User: The target is a GH25 family lysozyme from Gemmiger sp., possibly a single domain of it, and the binder is a 94-residue minibinder.

Target sequence: MFNAIDVSKWQGAVNWASVKNAGISHAMIRAGYGNSTRQTDPQFKRNAANCELHGINWGVYWYSYATSPEQARQEARCCLQVIQGLRPGMPVAYDIEYEPCILALNNATRTAMVRAFLEEVEAAGYYGILYASTDFIRNRLNWRELACYD

Starting design: QNFLSLGGKYLIRLKLVDPSSAPPHVNYIAEHITRKAEEIAKDPDATLENIKIHQKAVKRAVKVLEKNGYSVVGVEEAEEGKFKVADFYLKKNN

Folding the sequences together gives this model.
């Protein structure tokens, strides 16, 4: 089991030396959200650089505001552009949660969005994972169609 | 034997021929798939459906490793728990 944390702008300027000294070896850091590379997490580059500096293995997540599979694919492209030239060692995750625009969709659309994002990530050579609560997976997705994902 | 000739009853572990030279994300994928296989092997409630789902995850993982310039170069059979296991060895392309 890895000692891991999730971080974004909401933690502010993280003290990564302290994180490493607490035994954390892995981190998932937010790269951004929504359908534009202009929505990069303001702490992303600092967090990625510090993970590299302190030998913390890192991956990224992208927070979804998509309302269609094509928008989800574009979110994946934005994520891939933000991490271009970097070498995250952990997965690229799709973070789909209880946003009103997402809750307004049906399960088939949300499921197709997850698949579109993860397929785009994997076509680019990264391991893709789903980041969602058990309740969301069970009640808001057609989870059998996504069983081969984490 | 390759993945197709094994059928749907083998738990698959991914092993790199040279893990020390591999990028971290390539190592992560191999280790992650292997850990999932070992979790299934230890689960007394695991069924052939769990193996089937795992093999789909392996197909995806191998495709990603191939995009990173790796190929399956060998397969060895093993046993672990109540299921048969196959070790797929991956090596960086020349």
């Amino acid at each position: 089991m890895f000692n891991a944390i999730d971080v974004s702008k909401w933690q502010g300027a993280v003290n990564w030396a302290s994180v490493k000294n607490a035994g954390i070896s892995h981190a998932m850091i937010r790269a951004g959200y929504g359908n534009s590379t202009r929505q990069t997490d303001p702490q992303f580059k600092r967090n990625a650089a510090n993970c590299e500096l302190h030998g913390i293995n890192w991956g990224v997540y992208w927070y979804s505001y998509a309302t269609s599979p094509e928008q989800a694919r574009q979110e994946a492209r934005c994520c891939l552009q933000v991490i271009q030239g970097l070498r995250p060692g952990m997965p690229v995750a799709y973070d789909i949660e209880y946003e009103p625009c997402i809750l307004a969709l049906n399960n088939a659309t949300r499921t197709a969005m997850v698949r579109a994002f993860l397929e785009e990530v994997e076509a680019a050579g990264y391991y893709g994972i789903l980041y969602a609560s058990t309740d969301f997976i069970r009640n808001r997705l057609n989870w059998r169609e996504l069983a081969c994902y984490d | 034997q390759n993945f197709l000739s094994l059928g749907g009853k083998y738990l698959i572990r991914l092993k790199l021929v040279d893990p020390s030279s591999a990028p971290p994300h390539v190592n992560y994928i191999a280790e992650h798939i292997t850990r999932k296989a070992e979790e299934i092997a230890k689960d007394p409630d695991a069924t052939l459906e769990n193996i089937k789902i795992h093999q789909k995850a392996v197909k995806r993982a191998v495709k990603v490793l191939e995009k990173n310039g790796y190929s399956v170069v060998g397969v060895e059979e093993a046993e672990e728990g109540k299921f048969k296991v196959a070790d797929f060895y991956l090596k960086k392309n020349n």

Where does the binder sit?

Reply: On a surface made mostly of loops. The binder's first helix lies against target F2, G89, P91, Y127 and D150, while its second meets E122, A123, G125, Y126 and the stretch from A147 to Y149. All structures and shifts in binding here are computed, not measured.

User: What happens in a step with I29->Y and A57->V?

Reply: Predicted affinity falls, so the starting design remains the running best. In the first helix, Y29 rests against target Y127 just as isoleucine does. In the second, V57 turns a glancing contact with target C148 into a proper one, and binder H32 gains a hydrogen bond to Y127. These contacts don't explain the decline.

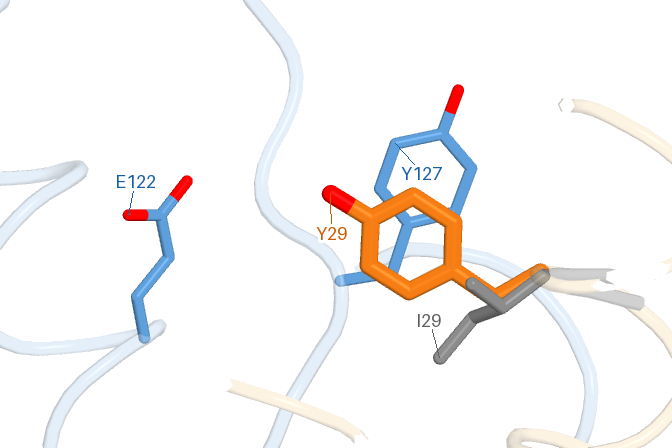
Binder I29->Y near target E122 and Y127, with the old side chain gray, the new one orange and target residues blue. Throughout, dashed lines are the polar contacts of just the one model drawn; the text goes by what most predictions agree on, which may be fewer bonds.

User: What about A57->K with V64->I?

Reply: Predicted affinity rises, and this design becomes the running best. K57 lies along target C148 and forms a salt bridge with D150, which alanine cannot do. Also in the second helix, I64 keeps valine's contacts with target E122, G125 and Y126, and with its extra carbon reaches Y127. Either the charge pairing or the fuller nonpolar packing could account for the gain.

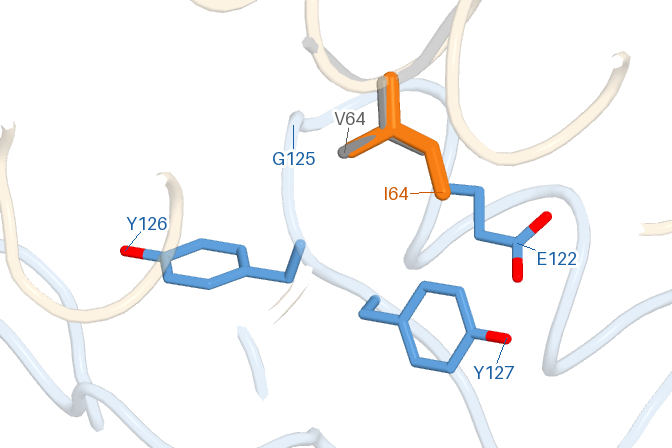
Binder V64->I beside target E122, G125, Y126 and Y127.

User: Now H25->L and L90->F?

Reply: The binder is predicted to bind more tightly, so both changes join the running best. In the first helix, histidine touches target G89, whereas leucine reaches Y126 too, plausibly a good match between a nonpolar side chain and an aromatic ring. Binder position 90, in a strand, has no lasting target contact either way. That makes L25 the likelier contributor, though the two aren't separated.

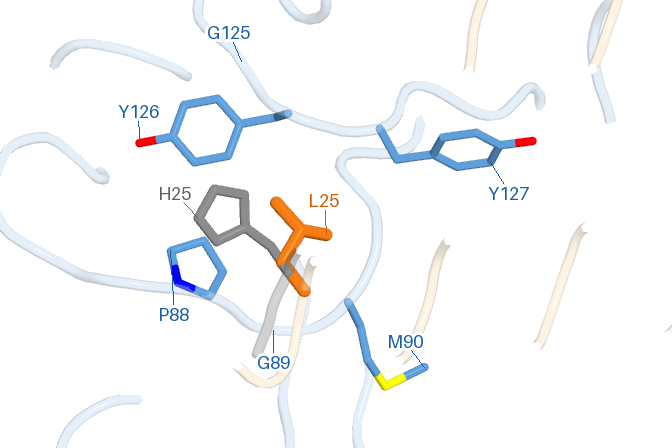
Binder H25->L near target G89 and Y126.

User: How do I53->S and I64->Q fare?

Reply: Predicted affinity falls sharply, and neither is kept. In the second helix, the small S53 only grazes target A147, where isoleucine sits snugly. Q64 hydrogen-bonds to the backbone of target E122 and Y126, but gives up packing against G125, Y126 and Y127. The new hydrogen bonds apparently cannot repay the nonpolar contact lost at the two positions.

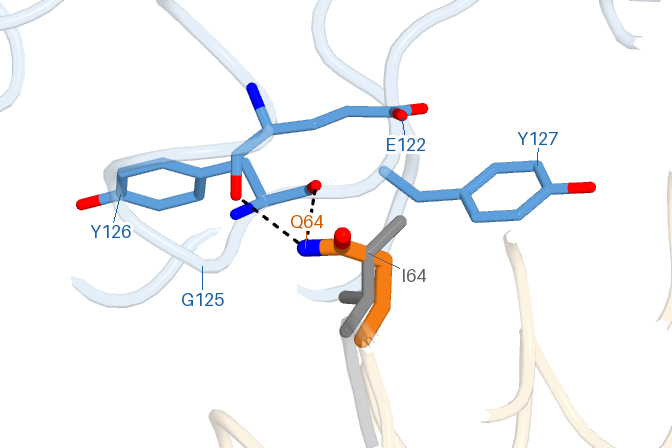
Binder I64->Q beside target E122, G125, Y126 and Y127.

User: And A61->L together with K67->R?

Reply: This version is predicted to bind much more weakly and is set aside. In the second helix, L61 presses against target Y127, which alanine only skims. R67 keeps lysine's contacts with target A123 and G125 and adds a hydrogen bond to the E122 backbone. Despite some other gains, binder L25 loses Y126, I53 loses A147, and R60 loses its hydrogen bond to the G128 backbone. The added bulk may shift the helices out of position.

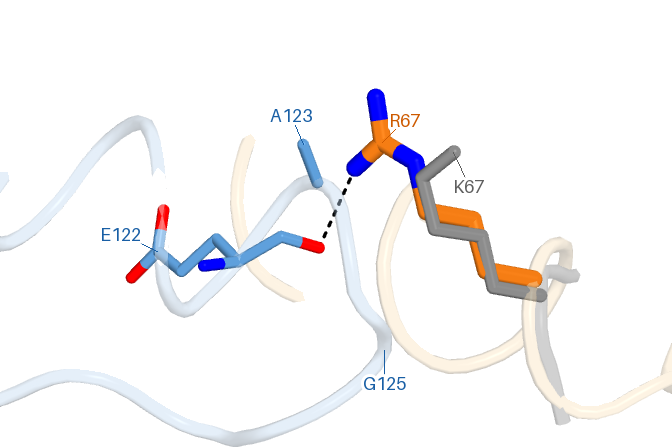
Binder K67->R near target E122, A123 and G125.

User: What comes of K57->A and I64->V?

Reply: Predicted affinity falls, so K57 and I64 stay. A57 still touches target C148 but has no salt bridge to D150, and V64 no longer reaches Y127. Binder K36 pairs with D150 instead, apparently without making up the difference. This reversal supports the value of the pair, though it cannot divide the credit.

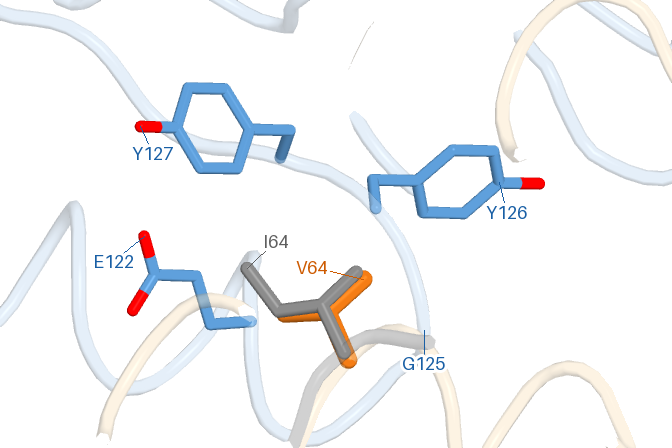
Binder I64->V beside target E122, G125, Y126 and Y127.

User: Suppose the step is R35->I and K36->I.

Reply: Predicted affinity is about level, and the running best stands. In the first helix, R35 only brushes target M1 and F2, and I35 makes no consistent contact. Position 36 merely grazes target D150 as either lysine or isoleucine. Both charges seem dispensable at this edge of the interface, perhaps in part because binder K57 already pairs with D150.

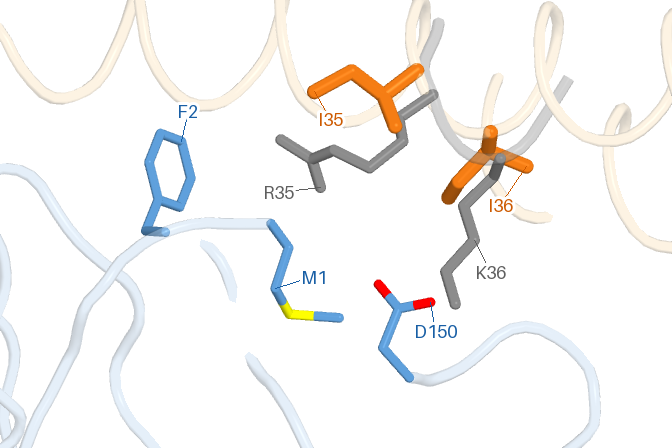
Binder R35->I and K36->I near target M1, F2 and D150.

User: What do L25->V and K67->Y do?

Reply: The design is predicted to bind more weakly, so they are dropped. The shorter V25 trades leucine's firm contact with target G89 and Y126 for faint touches around those loops. Y67 keeps target A123 and G125 and adds A124, but removes a positive charge near the acidic E122. Looser packing at 25 is a plausible cause, though Y67 may share the blame.

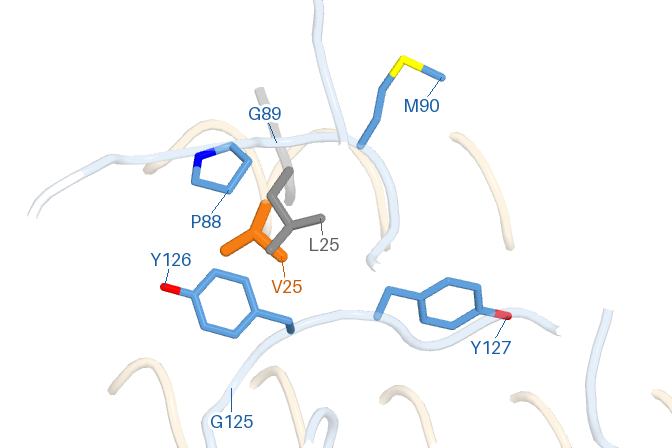
Binder L25->V near target P88, G89, Y126 and Y127.

User: And G7->H with Y28->F?

Reply: Predicted affinity holds roughly steady, so the running best is unchanged. Binder position 7, in a loop, stays clear of the target with either residue. In the first helix, Y28 rests on target F2, P91 and Y127, and F28 keeps the latter two while exchanging F2 for M90. This suggests that the tyrosine's hydroxyl adds little.

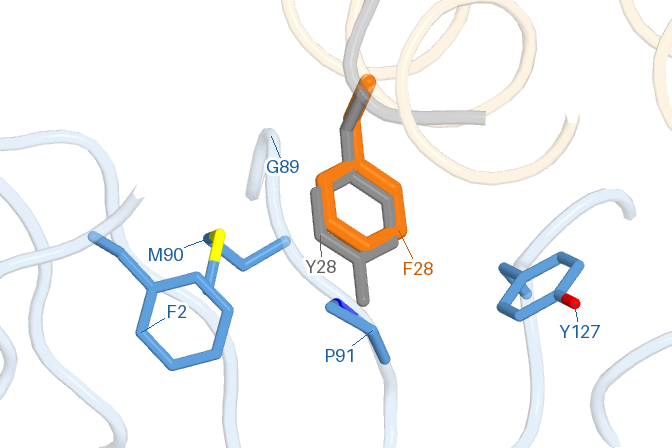
Binder Y28->F among target F2, M90, P91 and Y127.

User: How about I29->L and K57->H?

Reply: There is a large fall in predicted affinity, and both are discarded. L29 meets target Y127 as isoleucine does. H57 hydrogen-bonds to the backbone of target A147 and C148 and touches C148, Y149 and D150, but histidine is mostly uncharged and the salt bridge goes. Binder K36 picks up D150, while I64 loses G125. The missing charge at 57 may matter, as may the altered branching at 29.

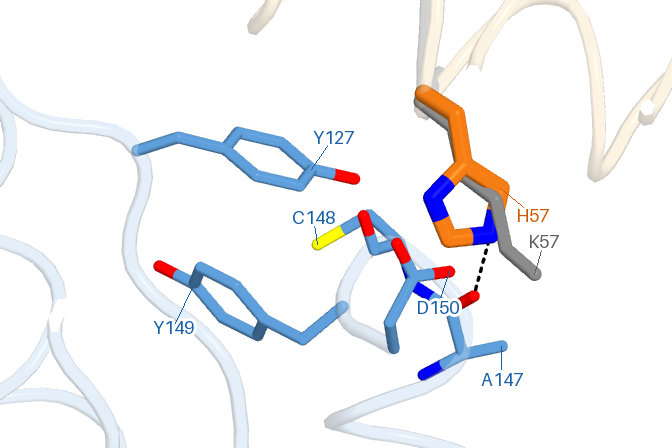
Binder K57->H near target A147, C148, Y149 and D150.

User: What follows from L25->F and K56->Q?

Reply: The binder is predicted to bind far more weakly, so the running best stays. F25 keeps target G89 and Y126 and adds Y127. In the second helix, Q56 settles against target C148, which lysine hardly reaches. However, binder I64 loses G125. The contacts don't explain so large a drop, though the ring might crowd its neighbours, and K56's charge might help near target D150.

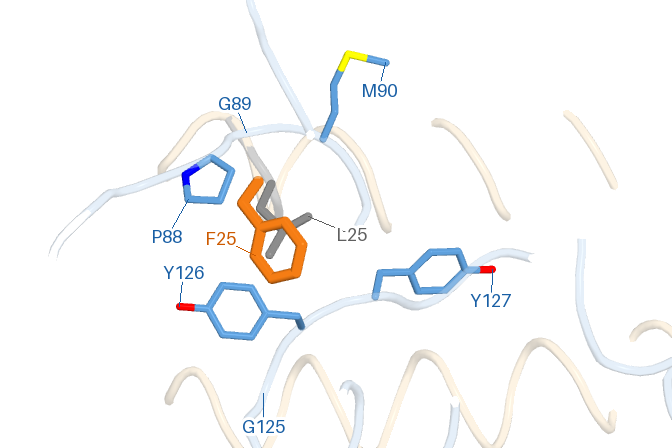
Binder L25->F near target G89, Y126 and Y127.

User: What about Y28->K and I29->A?

Reply: Predicted affinity falls steeply, and the pair is rejected. In the running best, Y28 covers target F2, P91 and Y127, with I29 also against Y127. The changed binder has no reliably predicted placement, so its contacts can't be described. Putting a charge and a tiny side chain here probably removes much of the nonpolar surface that seats the first helix.

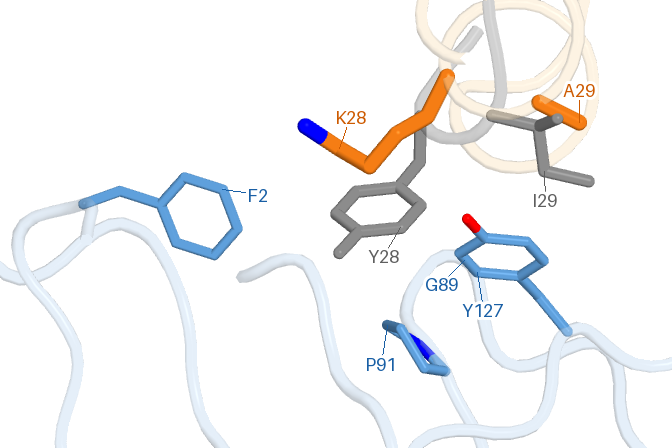
Binder Y28->K and I29->A, with target F2, G89, P91 and Y127.

User: And L25->K with Y28->L?

Reply: These are predicted to make it bind much more weakly, and neither carries forward. K25 still reaches target G89 and Y126, but brings a charge to a largely nonpolar spot. L28 touches target M90 and P91, losing the aromatic partners F2 and Y127, and binder K67 slips off G125. Both the new charge and the missing ring could be costly.

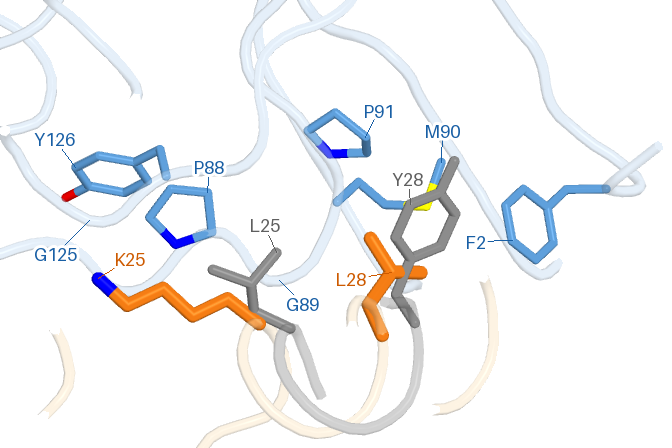
Binder L25->K and Y28->L near target F2, G89, M90, P91 and Y126.

User: What if Y28->F comes with I64->M?

Reply: Predicted affinity falls a long way, leaving the running best in place. F28 keeps all of tyrosine's partners. M64 retains target E122, G125 and Y127 but loses Y126, and binder R60 loses its hydrogen bond to the G128 backbone, although H32 gains one to Y127. Since F28 looks harmless alongside G7->H, methionine is the likelier cause, perhaps because its long, flexible chain fits less well than compact isoleucine.

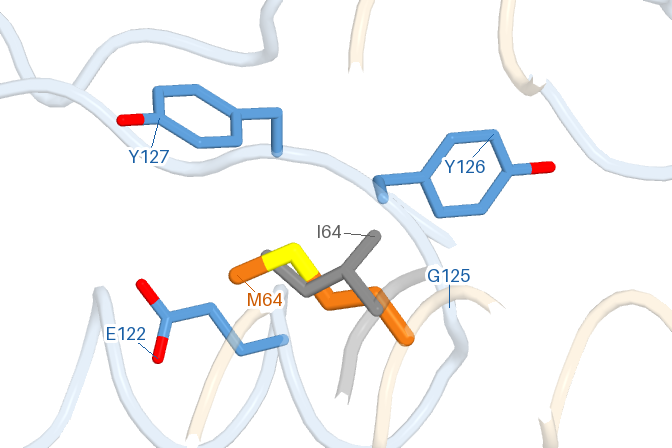
Binder I64->M beside target E122, G125, Y126 and Y127.

User: How does the design respond to L25->N and Y28->T?

Reply: It is predicted to bind far more weakly and is not adopted. N25 keeps target G89 but loses Y126. T28 touches target F2, G89 and M90 and hydrogen-bonds to N57 and the G89 backbone, yet leaves P91 and Y127. Small polar side chains seem a poor substitute for broad nonpolar packing here, even when they find hydrogen-bond partners.

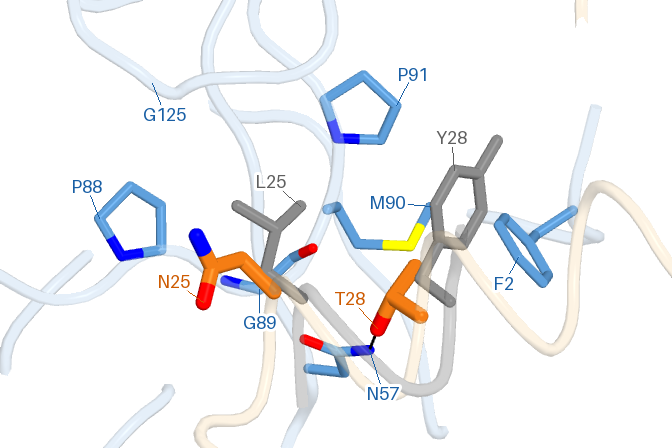
Binder Y28->T and L25->N near target F2, N57, G89, M90 and P91.

User: And K36->R with I53->R?

Reply: Predicted affinity falls markedly, so neither is retained. R36 loses even lysine's faint contact with target D150. R53 leaves target A147 and only brushes W143, while binder I64 loses G125. Position 36 seems to tolerate isoleucine, so suspicion falls mainly on 53, where a long, charged side chain replaces a compact nonpolar one.

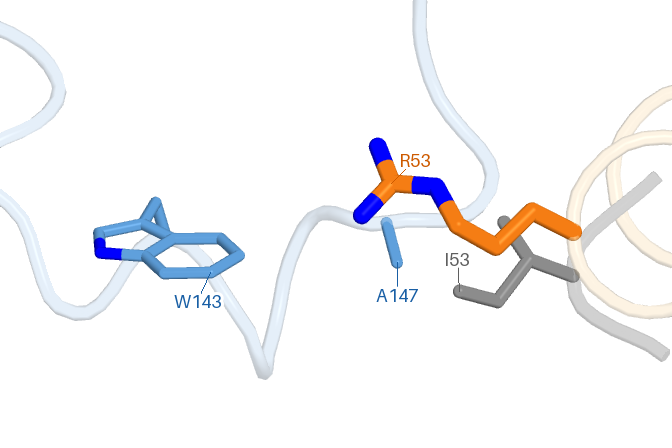
Binder I53->R near target W143 and A147.

User: Which design is best overall, and what does this target want from a binder?

Reply: The best carries H25->L, A57->K, V64->I and L90->F. It is predicted to bind far more tightly than the starting design, with a confidently modelled interface.

Final design: QNFLSLGGKYLIRLKLVDPSSAPPLVNYIAEHITRKAEEIAKDPDATLENIKIHQKKVKRAVKILEKNGYSVVGVEEAEEGKFKVADFYFKKNN

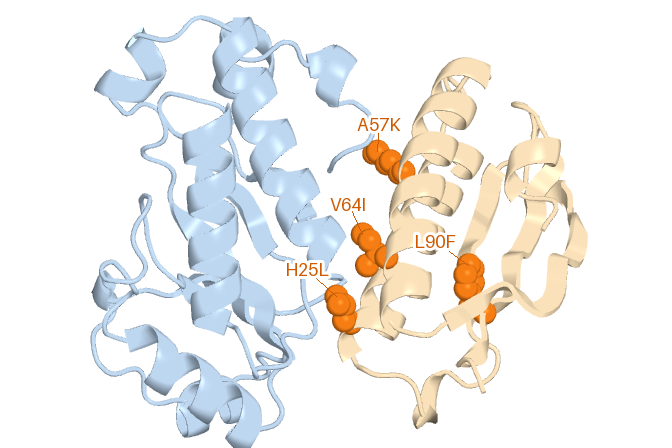
The whole final complex, with the target pale blue, the binder pale orange and side chains that differ from the start as orange spheres.

The predictions favor well-fitted nonpolar side chains around target G89, P91, Y126 and Y127: leucine at binder position 25, an aromatic ring at 28, and isoleucine at 29 and 64. They also favor isoleucine at 53 against target A147, and lysine at 57 to pair with D150.

Around these, binder H32 hydrogen-bonds to D150, R60 pairs with E122 and bonds to the G128 and C148 backbone, K67 rests on A123 and G125, and N68 bonds to the G125 backbone. H32, R60 and N68 are never varied, so their importance is inferred from contacts alone. Positions 7, 35 and 36 appear more forgiving.

Because changes come in pairs, single-position preferences remain tentative. Still, the predictions argue against polar or charged replacements at 25, 28, 53 and 64, against shrinking those side chains, and against adding bulk or hydrogen bonds at the expense of existing packing.